# A minibinder against a bacterial YdhG-like domain-containing protein

The starting design is an 84-residue helical minibinder that lays its fourth helix across strands and loops of the target, a bacterial YdhG-like domain-containing protein.

Target: MTNRNDKVDQLMERLDHPHKDAVEHLRAVILAVDPGITEQVKWNAPSFRYGGDDRVTFQLKSQDVQLVFHRGAAVREDAETFAFTDDTGLMQWRTNDRAVVAFKDLAEAEANEQAFSGLVRRWIEA

Starting design: QLSEYYEEYKDDADEFLEFLKRKRKEAKGKKTKEAKEVLKLAAELGLDEAADADEDADGDVDENYNPQTTMMFLYLDFQREKRQ

Folding the sequences together gives this model.
């Protein structure tokens, strides 16, 4: 089963980022979490969809590798009451339903890979 | 750079731009990390006036500042407010 997208591949080919290797690694980790995850280019970055919404989106205009965990642009009925417990400590919360996970380089991404993969799995099901 | 973001926000571009200008005005004079990021992004997008540009708009954000992340969070806030 393929959940890769040619437009994301094209974006990755032209990406000029000091930690492109970490971005490719994390992209592969996210896609492997669940076959129902798909990817697209949105917000000028790789974005991963589940259940009809974007849920995890790379943001690559900084030296580190940032991923925004969110519930999509459409406002959900439970947006203000949504709660999620991060058992990994990786999330830096902006609101009750939006957080950033950041890695400085590939070594940090690899060191936290299992926690990150589990976090993504729990997140897309929330 | 700006046009890349507006291309993806096209249906709401005028309203989102006005939202950003309002958030810039609300952030002026505040010292929180979030306010500094809003002011930095607004300056990068060319939303400040010349007189306003002389204030504390220069670079007090941390090394992990990411204009895409800041803009995305503002867009998501805009959508939530718009539904209200």
């Amino acid at each position: 089963m393929t959940n890769r997208n040619d437009k994301v591949d094209q974006l990755m080919e032209r990406l000029d980022h000091p930690h492109k290797d970490a971005v490719e690694h994390l992209r592969a980790v996210i896609l492997a979490v669940d076959p129902g995850i798909t990817e697209q280019v949105k917000w000028n970055a790789p974005s991963f969809r589940y259940g009809g919404d974007d849920r995890v989106t790379f943001q690559l205009k900084s030296q580190d590798v940032q991923l925004v965990f969110h519930r999509g642009a459409a406002v959900r009925e439970d947006a203000e009451t949504f709660a999620f417990t991060d058992d990994t400590g990786l999330m830096q919360w902006r609101t009750n339903d939006r957080a950033v996970v950041a890695f400085k380089d590939l070594a940090e991404a690899e060191a936290n890979e299992q926690a990150f993969s589990g976090l993504v799995r729990r997140w897309i099901e929330a | 750079q700006l046009s890349e973001y507006y291309e993806e926000y096209k249906d709401d571009a005028d309203e989102f731009l006005e939202f950003l200008k309002r958030k810039r005005k609300e952030a002026k004079g505040k010292k929180t990390k979030e306010a500094k990021e809003v002011l930095k992004l607004a300056a990068e997008l060319g939303l400040d006036e010349a007189a306003d540009a002389d204030e504390d708009a220069d670079g007090d954000v941390d090394e992990n500042y990411n204009p895409q992340t800041t803009m995305m969070f503002l867009y998501l806030d805009f959508q939530r407010e718009k539904r209200q």

On binder helix 4, Met72 and Phe73 sit against target Val68, while Asp77 and Arg80 form salt bridges with target Arg98 and Asp97, respectively. The preceding binder loop lies by target Gln59, and helix 1 reaches target Trp43 and Asn44. Every structure and binding verdict here is computed rather than measured.

Each candidate makes replacements in the parent, meaning the best binder so far, and is compared with it.

## 1. Arg80Trp

Arg80Trp is predicted to diminish binding greatly. The indole cannot keep this helix 4 position's salt bridge to target Asp97, a plausible cause, although the candidate cannot be placed reliably on the target.

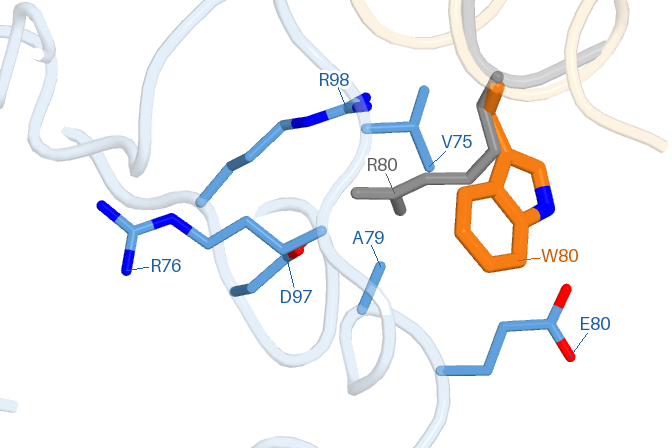
Arg80Trp overlaid on the parent's pose, with the old side chain gray, the new one orange and target residues, including Asp97 and Arg98, blue. Throughout, dashed lines are the polar contacts of just the one model drawn; some don't hold up in repeat predictions, and the text doesn't count them.

## 2. Phe73Ser and Leu76His

Together, Phe73Ser and Leu76His make a far poorer predicted binder with no dependable pose. In the parent, Phe73 rests on target Val68 and Val100, and Leu76 on target His70 and Ala73. Losing hydrophobic packing may be responsible, but neither replacement is tested alone.

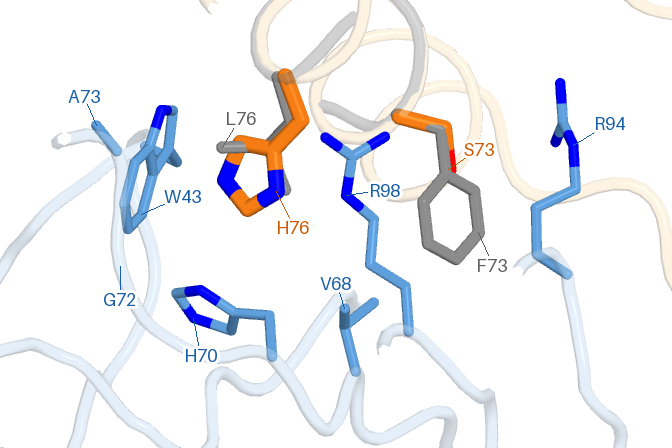
Phe73Ser and Leu76His overlaid on the parent's pose, near target Val68, His70 and Arg98.

## 3. Asp77Pro

Asp77Pro is predicted to be very harmful. Proline removes the salt bridge to target Arg98 and probably distorts helix 4, since it lacks a backbone amide hydrogen. Where this candidate would sit is uncertain.

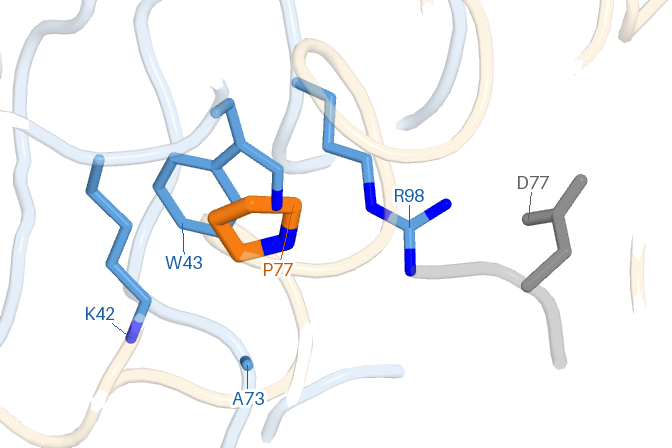
Asp77Pro overlaid on the parent's pose, with target Ala73 and Arg98.

## 4. Glu8Phe

Glu8Phe is predicted to boost binding and is carried forward. On helix 1, glutamate touches target Trp43 and hydrogen-bonds to the backbone there and at Asn44. Phenylalanine keeps only the packing, while binder Tyr75 takes over from Tyr9 against that tryptophan. Aromatic contact appears to outweigh the lost bonds here.

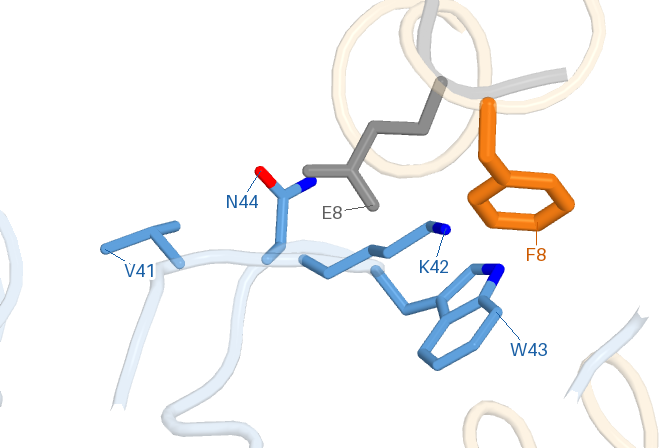
Glu8Phe beside target Trp43 and Asn44.

## 5. Phe8Asp and Asn66Trp

The candidate with Phe8Asp and Asn66Trp is a poorer predicted binder. Aspartate restores the backbone hydrogen bonds to target Trp43 and Asn44. In the binder loop, tryptophan gives up asparagine's bonds to target Gln59 and Ser62 and lies against target Gln66, Arg94 and Val100. The altered loop contacts may be the cost, though the two effects cannot be separated.

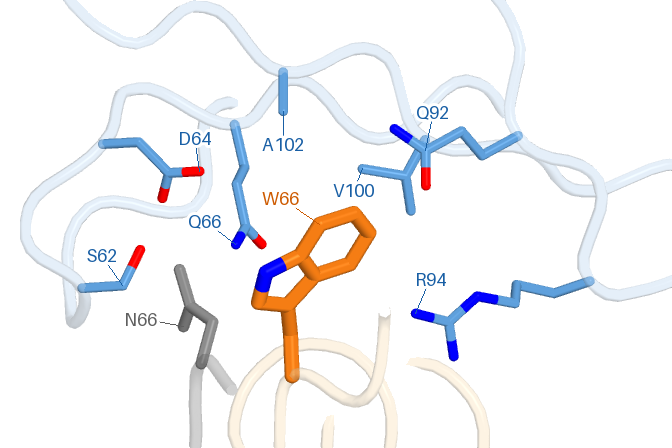
Asn66Trp with target Ser62, Gln66, Arg94 and Val100.

## 6. Phe8Gln

Phe8Gln is predicted to diminish binding sharply. Glutamine touches target Asn44 instead of Trp43, and binder Asn66 loses its bond to target Ser62. Position 8 now offers neither ring packing nor backbone hydrogen bonds, which may explain the drop.

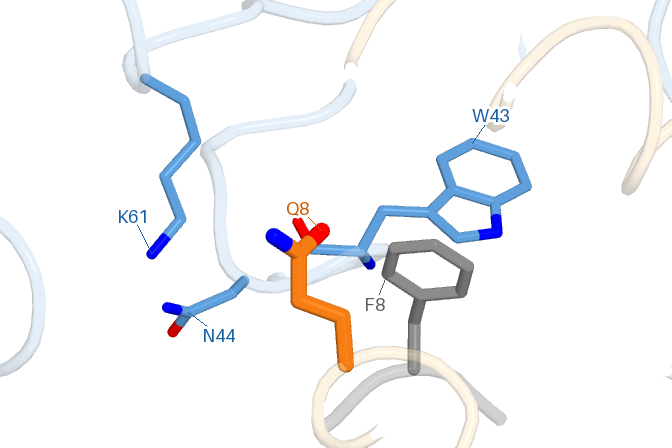
Phe8Gln near target Trp43 and Asn44, with the parent overlaid on the new pose.

## 7. Pro67Tyr

Pro67Tyr is predicted to be harmful. Proline, at the start of helix 4, leans on target Lys61, whereas tyrosine finds no lasting partner. Proline's rigidity may also suit the helix's first turn.

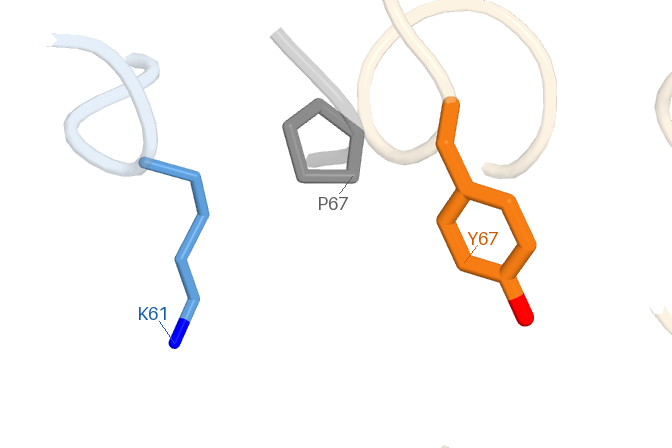
Pro67Tyr and target Lys61.

## 8. Asn64Leu and Phe73Trp

Combining Asn64Leu with Phe73Trp gives a poorer predicted binder. Binder loop position 64 loses its backbone hydrogen bond to target Gln66, and leucine only grazes the surface. Tryptophan keeps phenylalanine's target partners, Val68, Arg94, Arg98 and Val100, so its extra bulk reaches nothing new. Either replacement could be responsible.

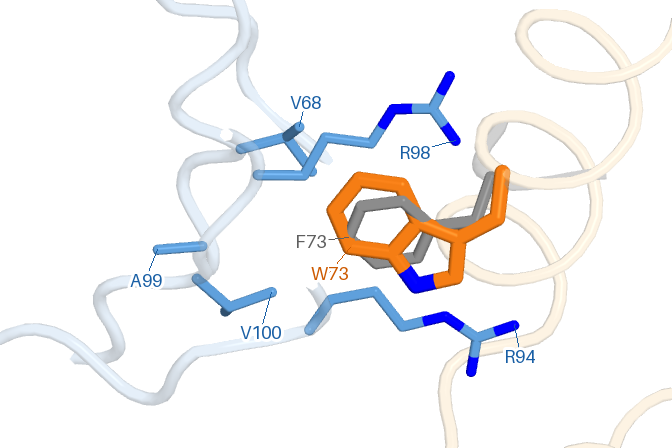
Phe73Trp among target Val68, Arg94, Arg98 and Val100.

## 9. Asn66Gln

Asn66Gln is predicted to be harmless, with no real gain, so the parent stays. The longer amide loses the bonds to target Gln59 and Ser62, and the binder shifts. New contacts from binder Leu76 and Arg80 to target Gly72 may compensate.

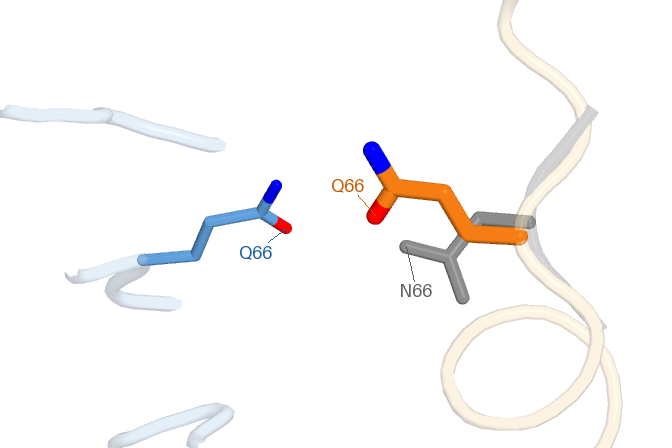
Binder Asn66Gln beside the target's own Gln66, with the parent overlaid on the new pose.

## 10. Gln79Phe

Gln79Phe is predicted to diminish binding. Late in helix 4, glutamine only brushes target Ala73 and Val75. Phenylalanine settles on that alanine, but binder Arg80 loses contact with the valine, apparently an unfavorable exchange.

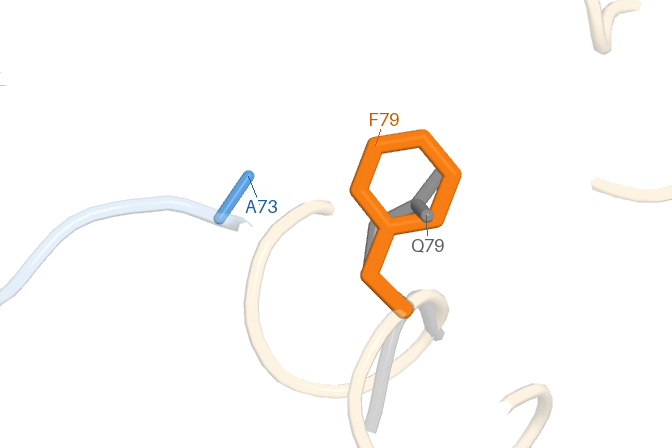
Gln79Phe next to target Ala73.

## 11. Thr69Gln and Arg80Trp

The pair Thr69Gln and Arg80Trp is predicted to be severely harmful, and no trustworthy pose emerges. The parent's Thr69 touches target Gln59 and hydrogen-bonds to target Gln66. Arg80Trp again removes the salt bridge to target Asp97 and, given candidate 1, may be enough to explain the result.

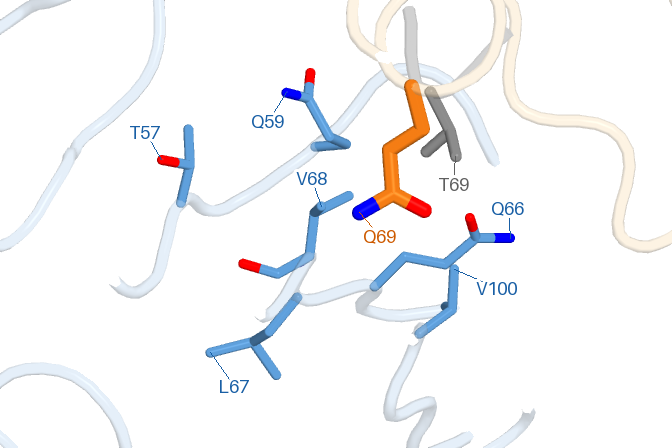
Thr69Gln overlaid on the parent's pose, near target Gln59, Gln66 and Val68.

## 12. Phe8Trp

Phe8Trp yields a better predicted binder, which becomes the parent. Tryptophan keeps the packing against target Trp43 and adds contact and a hydrogen bond with target Asn44. A ring that can also donate a bond seems to suit this loop, even though binder Gln68 loses bonds to the target backbone.

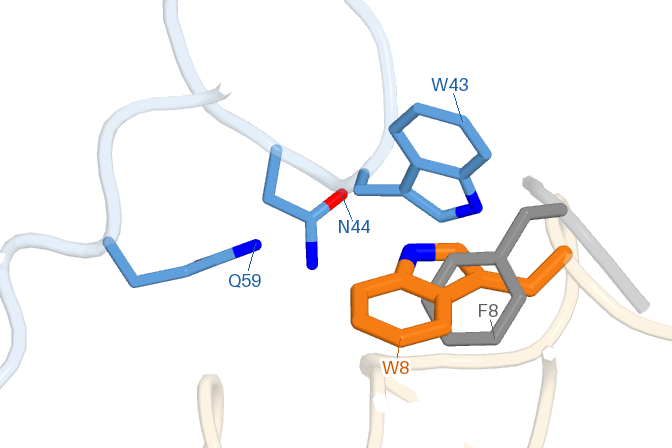
Phe8Trp with target Trp43, Asn44 and Gln59.

## 13. Tyr5Trp

Tyr5Trp is predicted to diminish binding greatly. On helix 1, tyrosine merely skims target Asn44, and tryptophan makes no consistent contact. The harm may be indirect, since binder Glu4 and Trp8 both lose their hydrogen bonds to that asparagine.

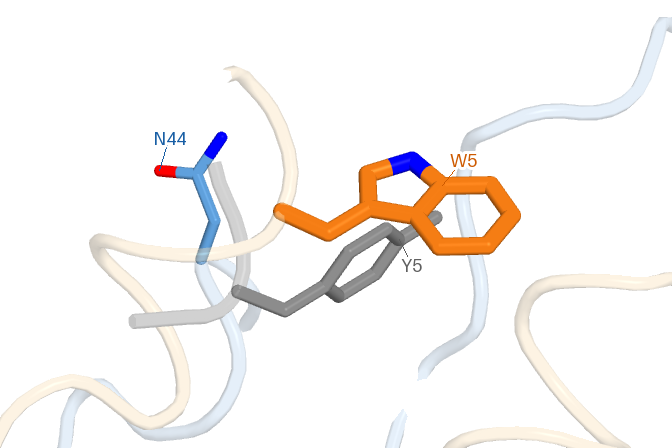
Tyr5Trp and target Asn44.

## 14. Trp8Asp and Leu76Glu

Trp8Asp with Leu76Glu is predicted to be helpful, and both are carried forward. Aspartate trades tryptophan's contacts with target Asn44 for packing on target Lys42 and a bond to the Trp43 backbone. Where leucine lay against target His70 and Arg98, glutamate hydrogen-bonds to the histidine and forms a salt bridge with the arginine. Binder Glu4 also gains a salt bridge to target Lys61. Better charge matching is a likely reason, but neither replacement can be credited alone.

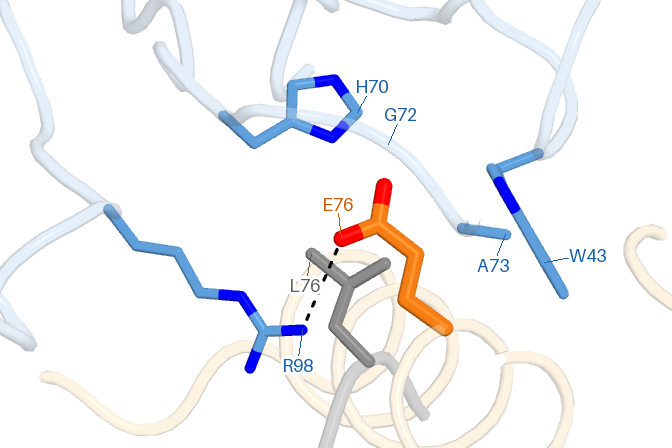
Leu76Glu among target His70, Gly72 and Arg98.

## 15. Gln68Trp

Gln68Trp leaves predicted binding about level and is not kept. Early in helix 4, glutamine bonds to the backbone of target Phe58 and Leu60, while tryptophan rests on target Lys61. That packing, with a new bond from binder Asn66 to the lysine's backbone, may offset the loss.

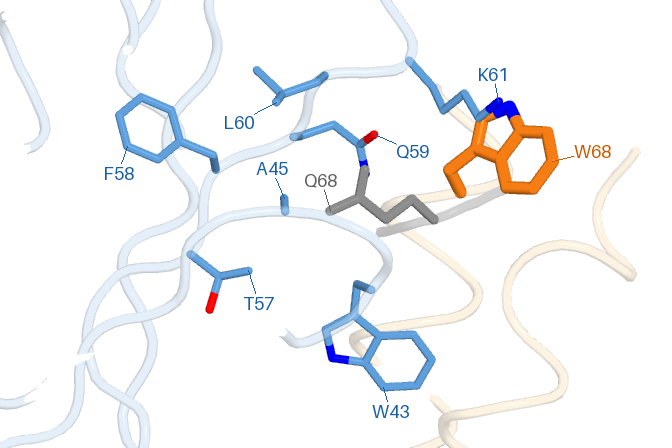
Gln68Trp with target Phe58, Gln59, Leu60 and Lys61.

## 16. Glu4Ser

Glu4Ser is predicted to be essentially neutral, and the parent stands. Serine loses glutamate's salt bridge to target Lys61 and hydrogen bond to target Asn44. These helix 1 contacts may be dispensable, or offset by binder Gln1 meeting the lysine.

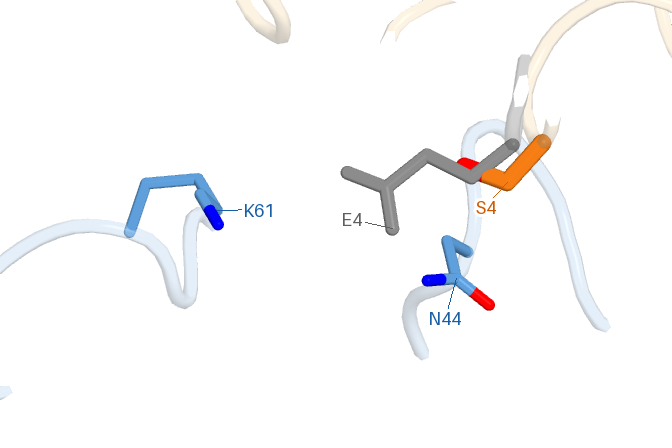
Glu4Ser near target Asn44 and Lys61.

## The resulting design

Candidate 14 is the best overall, a far better predicted binder than the start, with a confidently modelled interface. Its net replacements are Glu8Asp, reached through phenylalanine and tryptophan, and Leu76Glu.

Final design: QLSEYYEDYKDDADEFLEFLKRKRKEAKGKKTKEAKEVLKLAAELGLDEAADADEDADGDVDENYNPQTTMMFLYEDFQREKRQ

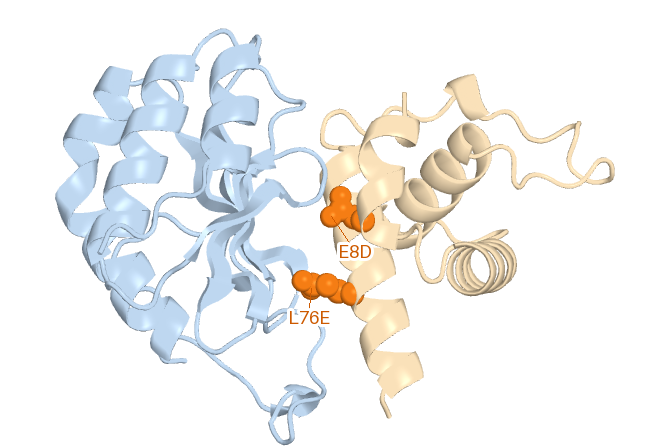
The final complex, with the target pale blue, the binder pale orange and the side chains from Glu8Asp and Leu76Glu as orange spheres.

## What this target wants from a binder

The predictions favor an unbroken helix 4 with a hydrophobic center and charged residues beside it. Binder Met72 and Phe73 cover target Val68, acids at binder positions 76 and 77 pair with target Arg98, and binder Arg80 pairs with target Asp97.

Target Trp43 is the other focus, surrounded by binder Tyr5, Met71, Met72 and Tyr75. At binder position 8, the predictions favor an aromatic ring against this tryptophan, or an aspartate bonded to its backbone, although aspartate appears in an improved design only alongside Glu76.

Binder positions 4, 66 and 68 tolerate serine, glutamine and tryptophan, respectively, so some modelled hydrogen bonds look replaceable. The predictions disfavor proline at 77, tryptophan at 80, glutamine at 8, the Ser73 and His76 combination, and larger aromatic side chains at 5, 67 and 79.